# Mutations at a minibinder interface with Activator of HSP90 ATPase

The binder covers a mixed surface of the Activator of HSP90 ATPase from Alphaproteobacteria: an aromatic patch bordered by an arginine, a polar loop, and the start of an acidic helix.

Target sequence: MTARSVQHGTIRLERRYKAAPARVFAAWAEPKARAQWDVPGRWVIAEQSFDFREGGRELKRFGPSDDPRFVADTLYLDIVPDRRIVFSYSMTSRGEPVSVSLTTVALSADGKGTRLLLVEQVAFLDGKDNAASREEGLTSMLDKIGESVTA

Starting binder, 71 residues with three helices: SLGDQEFLNPSDALDFLEWLLRTFKLSRRLRRRIRRLIRRIQRAVRDGTMTLKLWRRFKREARKLAREAEQ

All structures and effects described here are model predictions, untested by experiment. Each variant is built on and compared with the current lead, initially the starting binder. Residues belong to the binder unless labelled as the target's.

## The polar loop and the salt bridges

M50→L alters a loop methionine that rests against target N130. Predicted binding is essentially unchanged, and the mutation is not kept. Leucine reaches the same asparagine, apparently serving equally well in this setting.

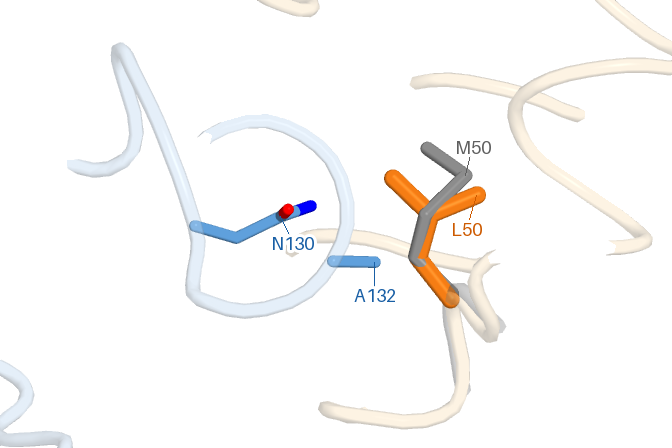
M50→L beside target N130 and A132, with the old side chain gray, the new one orange and target residues blue. Only one of the repeated predictions is pictured each time, with dashes for its possible hydrogen bonds; the text follows the consensus of the predictions, so the two can differ.

R56→E reverses the charge of a helix 3 arginine that forms a salt bridge with target E136. The variant is predicted to bind far worse, and no reliable complex emerges. Repulsion between two carboxylates probably replaces the original attraction.

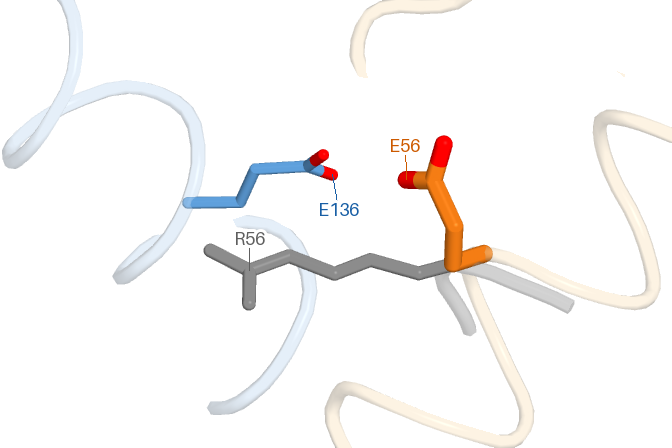
R56→E next to target E136.

In helix 1, D12→A shortens an aspartate that pairs with target R69 and lies against target F70. Predicted binding is greatly reduced, leaving the binder's placement uncertain. A methyl group cannot form a salt bridge, which likely accounts for the loss.

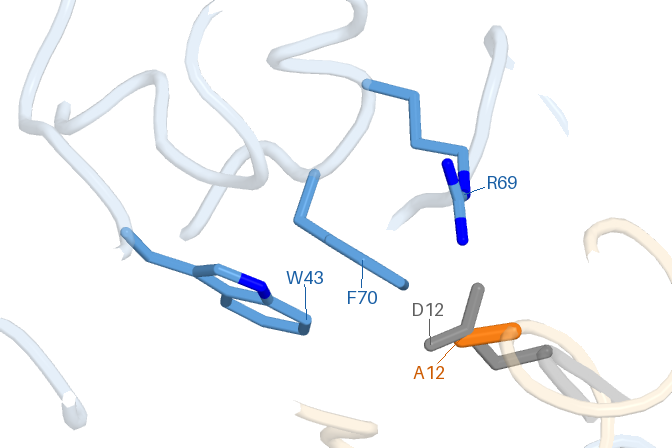
D12→A with target W43, R69 and F70.

## Helix 3 and the acidic target helix

L52→H, W55→R and R56→H together replace three residues that meet target E136, with W55 also touching target S133. The combination is predicted to be strongly deleterious and has no dependable bound arrangement. Nonpolar packing and a salt bridge are probably lost together, so no single mutation can be blamed.

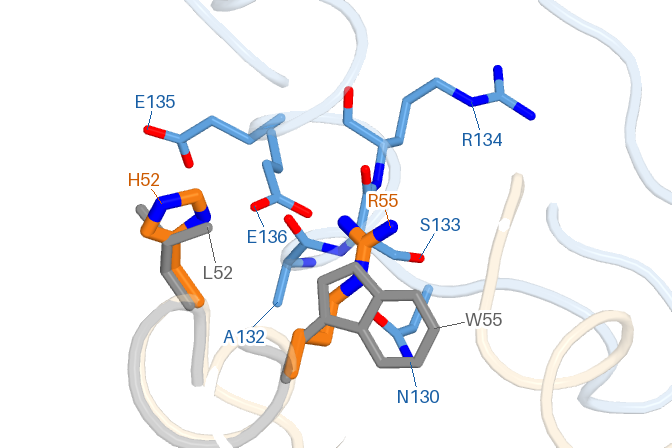
W55→R and L52→H laid onto the earlier design's pose, near target A132, S133 and E136.

N9→W enlarges a loop residue touching target D129, while W55→Q and R56→H replace a hydrogen-bond donor and a salt-bridge partner of target E136. Predicted binding is again sharply reduced, with no clear docking geometry. Crowding at position 9 and a weaker hold by helix 3 are both plausible.

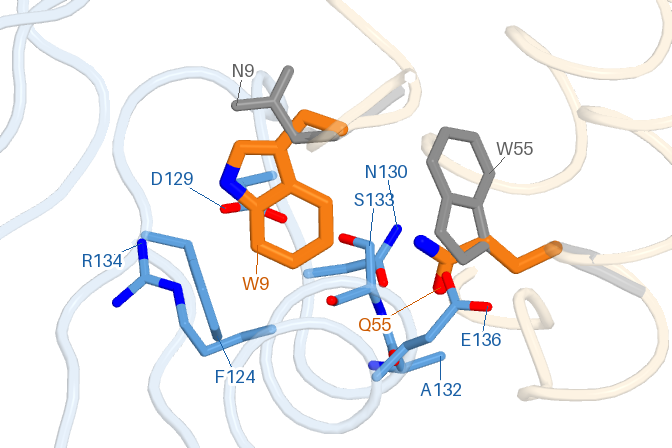
N9→W and W55→Q laid onto the earlier design's pose, near target D129, S133 and E136.

L52→I moves the branch point of a side chain whose only target contact is E136. Predicted binding is improved, and this variant becomes the current lead. Isoleucine touches target A132 and E135 as well as E136, and binder R56 now packs against its salt-bridge partner. Branching nearer the backbone seems to fit the target's alanine and the nonpolar stems of its glutamates better.

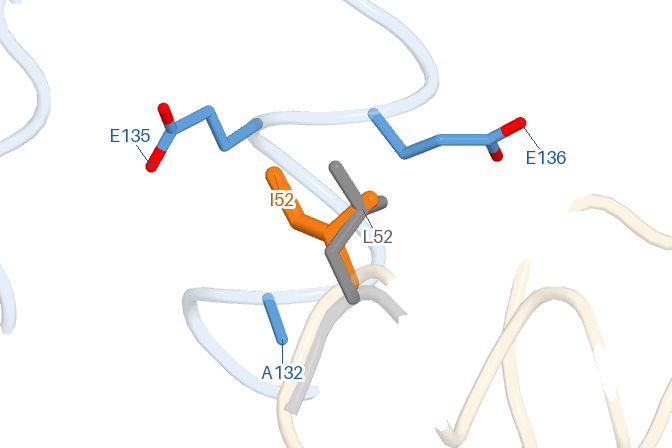
L52→I against target A132, E135 and E136.

Farther along helix 3, A66→G removes a methyl group with no persistent target contact. The mutation is predicted to be neutral and is not carried forward. Glycine also stays clear of the target, and any added flexibility appears tolerable here.

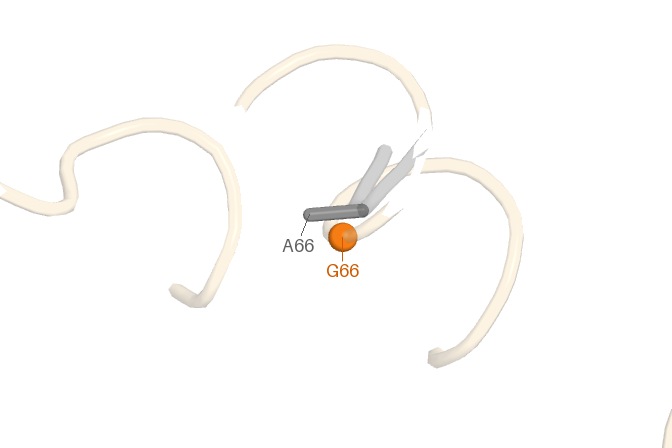
A66→G, with no target residue close enough to be drawn.

W55→M exchanges the indole lying against target S133 and E136 for a flexible nonpolar chain. This variant is predicted to bind much worse and cannot be placed reliably. Hydrophobicity alone seems a poor substitute for a broad, rigid ring.

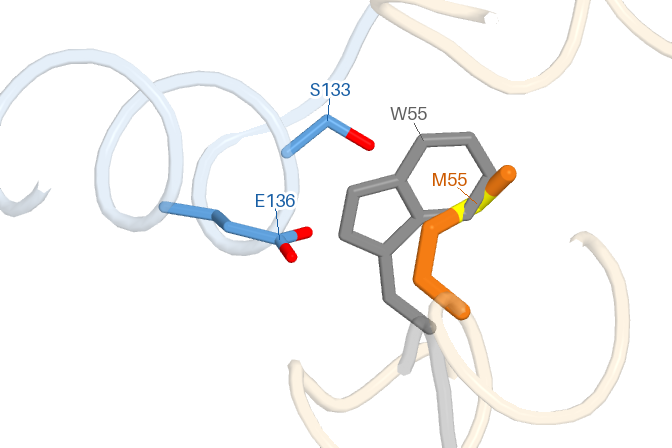
W55→M beside target S133 and E136.

I52→P replaces the isoleucine that spans target A132, E135 and E136. A large reduction in predicted binding follows. Proline keeps the first two contacts but loses target E136; the R56 salt bridge and the contact between V45 and target G127 also vanish. Its constrained backbone may shift helix 3 and disturb the surrounding interface.

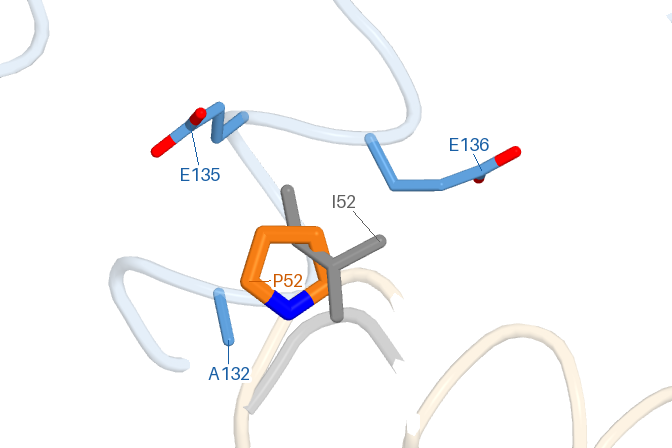
I52→P with target A132, E135 and E136.

W55→N puts a small amide where tryptophan covers target S133 and E136. The change is predicted to be highly deleterious, with no well-defined complex. Since neither asparagine nor methionine suffices, the position probably depends on the indole's size and shape.

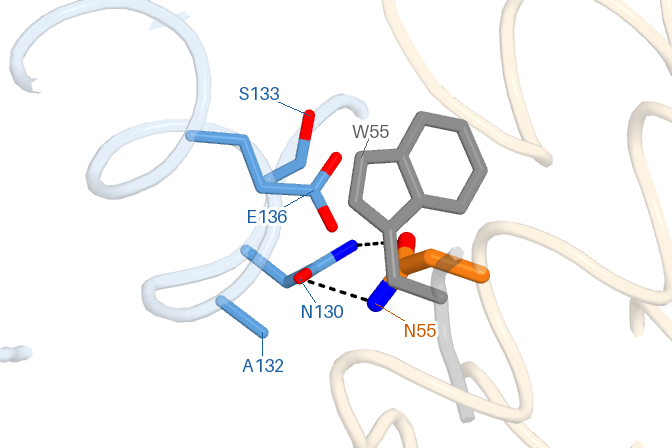
W55→N near target N130, A132, S133 and E136.

## The N-terminal segment and supporting helices

E6→Y changes a loop residue lying against target W43, alongside F24→K and F58→L at positions without stable target contacts. Predicted binding is much reduced, and the binding mode is unresolved. Removing two phenylalanines may destabilize the binder's own fold, but that cannot be separated from the effect of the tyrosine.

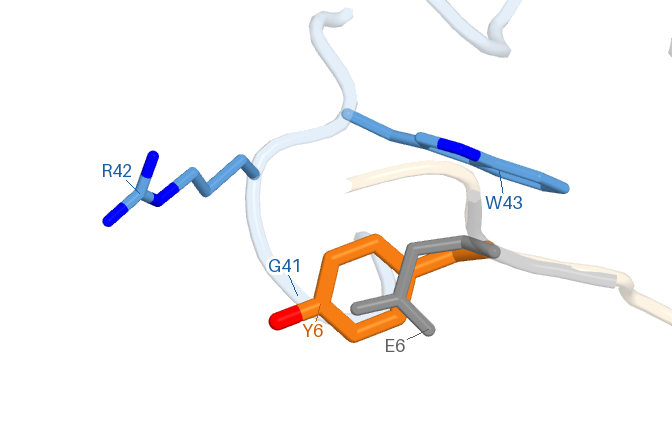
E6→Y beside target G41, R42 and W43.

S11→G removes the side chain of a serine that touches target K128 and shares a backbone-to-backbone hydrogen bond with it. The variant is predicted to bind better and becomes the current lead. Glycine retains the hydrogen bond without the packing contact. The contacts alone do not explain the gain, though the two backbones may meet more comfortably.

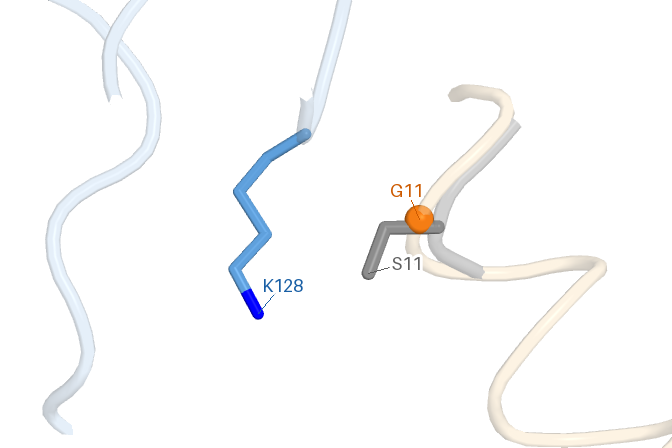
S11→G next to target K128.

D12→T and R56→Y replace salt-bridge partners of target R69 and E136, while I52→V trims a side chain covering target A132, E135 and E136. Together they reduce predicted binding severely, and no trustworthy complex results. Loss of the charge pairs would fit the single mutations at positions 12 and 56; the valine's contribution is unknown.

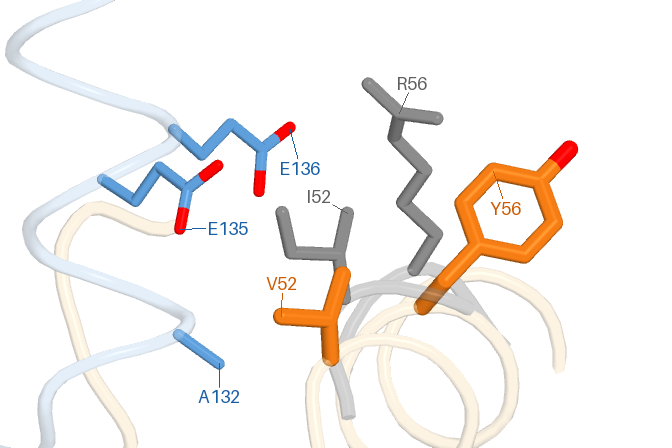
I52→V and R56→Y near target A132, E135 and E136.

At the start of helix 1, P10→A replaces a proline that touches target S133 in the current lead. The mutation is predicted to be deleterious, so proline stays. Alanine only grazes target K128, N130 and S133, suggesting that the ring fills this space better or steadies the local backbone.

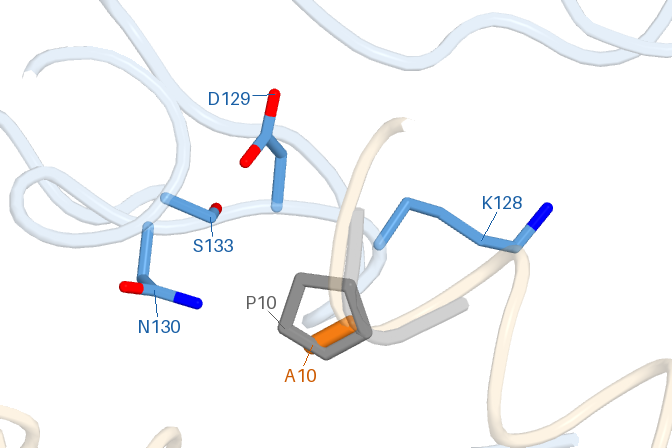
P10→A among target K128, D129, N130 and S133.

## Around the loop between helices 2 and 3

M50→L is now made in a background where methionine touches both target N130 and A132. Here predicted binding is reduced, and methionine is retained. Leucine contacts only target N130. The earlier neutral result probably differs because methionine then had no steady contact with target A132 to lose.

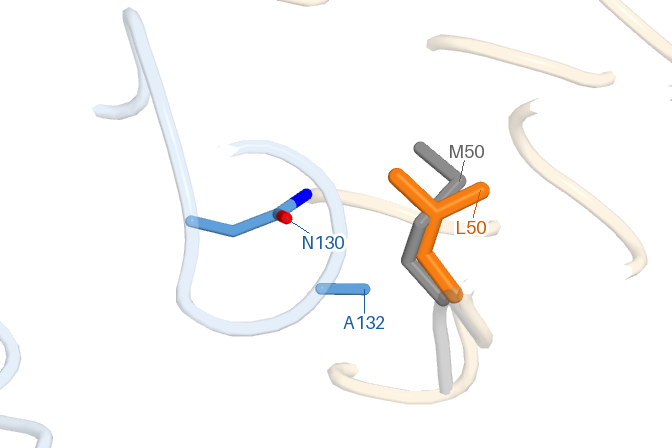
M50→L beside target N130 and A132.

L14→V in helix 1, R35→E in helix 2 and G48→E in the following loop alter residues with no lasting target contact. Predicted binding is improved, and all three enter the current lead. Only E48 reaches the target, resting against its strand residue Q7. This added contact may help, but effects of the other mutations on internal packing or charge cannot be excluded.

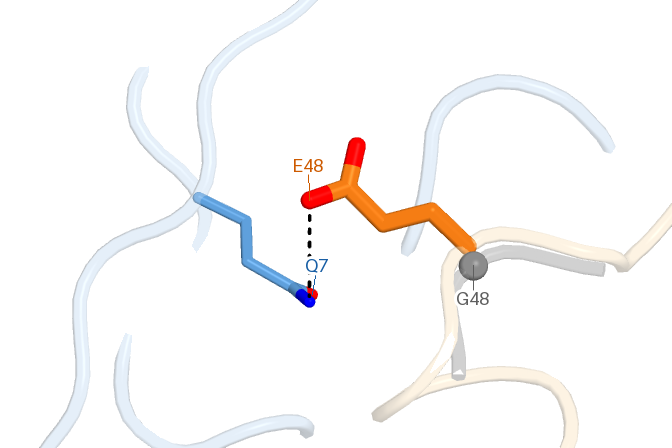
G48→E next to target Q7.

G11→Q, D12→Y and T51→Y enlarge the glycine bonded to target K128, the aspartate meeting target R69 and F70, and a loop threonine that brushes target A132. The variant is predicted to bind far worse, lacks a credible docked structure and is dropped. Loss of the D12 salt bridge is a likely contributor, possibly compounded by crowding.

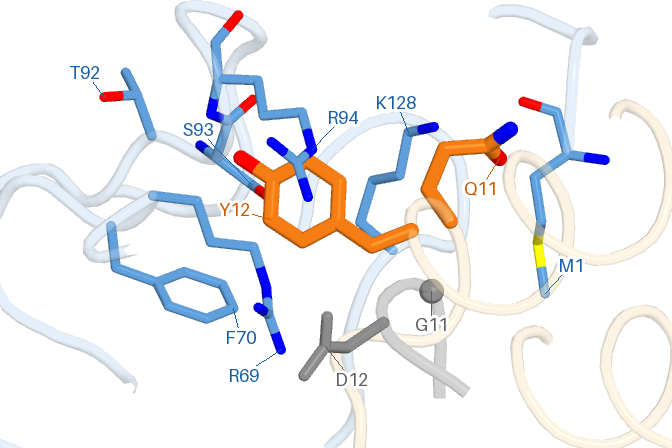
D12→Y and G11→Q laid onto the earlier design's pose, near target R69, F70 and K128.

## The whole interface

The best design overall carries S11→G, L14→V, R35→E, G48→E and L52→I, and is predicted to bind far better than the starting binder, with a confidently modelled interface.

Final sequence: SLGDQEFLNPGDAVDFLEWLLRTFKLSRRLRRRIERLIRRIQRAVRDETMTIKLWRRFKREARKLAREAEQ

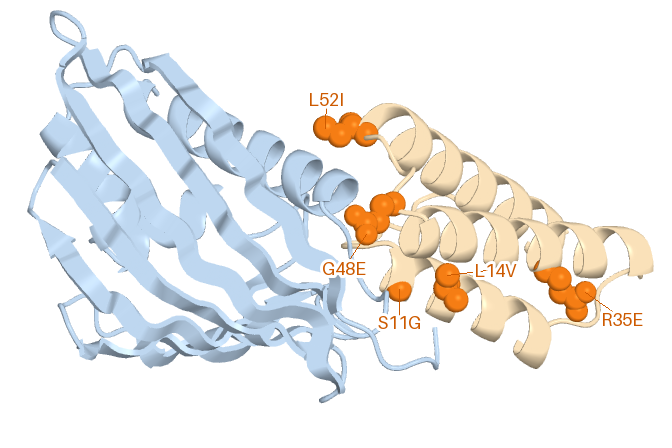
The final complex, with the target pale blue, the binder pale orange and side chains that differ from the start as orange spheres.

The predictions favor complementary charges at two sites: aspartate at binder position 12 for target R69, and arginine at 56, accompanied by K59, for target E136. Along the target helix they favor closely fitted packing, from isoleucine at 52 and tryptophan at 55, which also hydrogen-bonds to target E136. Near the target's polar loop, the preferred residues are proline at 10, glycine at 11 and a methionine at 50 long enough to span target N130 and A132.

Other contacts are present but not individually probed. L8 covers target W43, F62 and F70, E6 meets target W43, and N9 touches target D129. Target Q7 lies against E48 and forms hydrogen bonds with the backbones of V45 and R46.

The predictions disfavor removing or reversing the charges at 12 and 56, shrinking the tryptophan, or putting proline at 52. They reward small adjustments of shape that leave the charge pairs and the aromatic ring in place.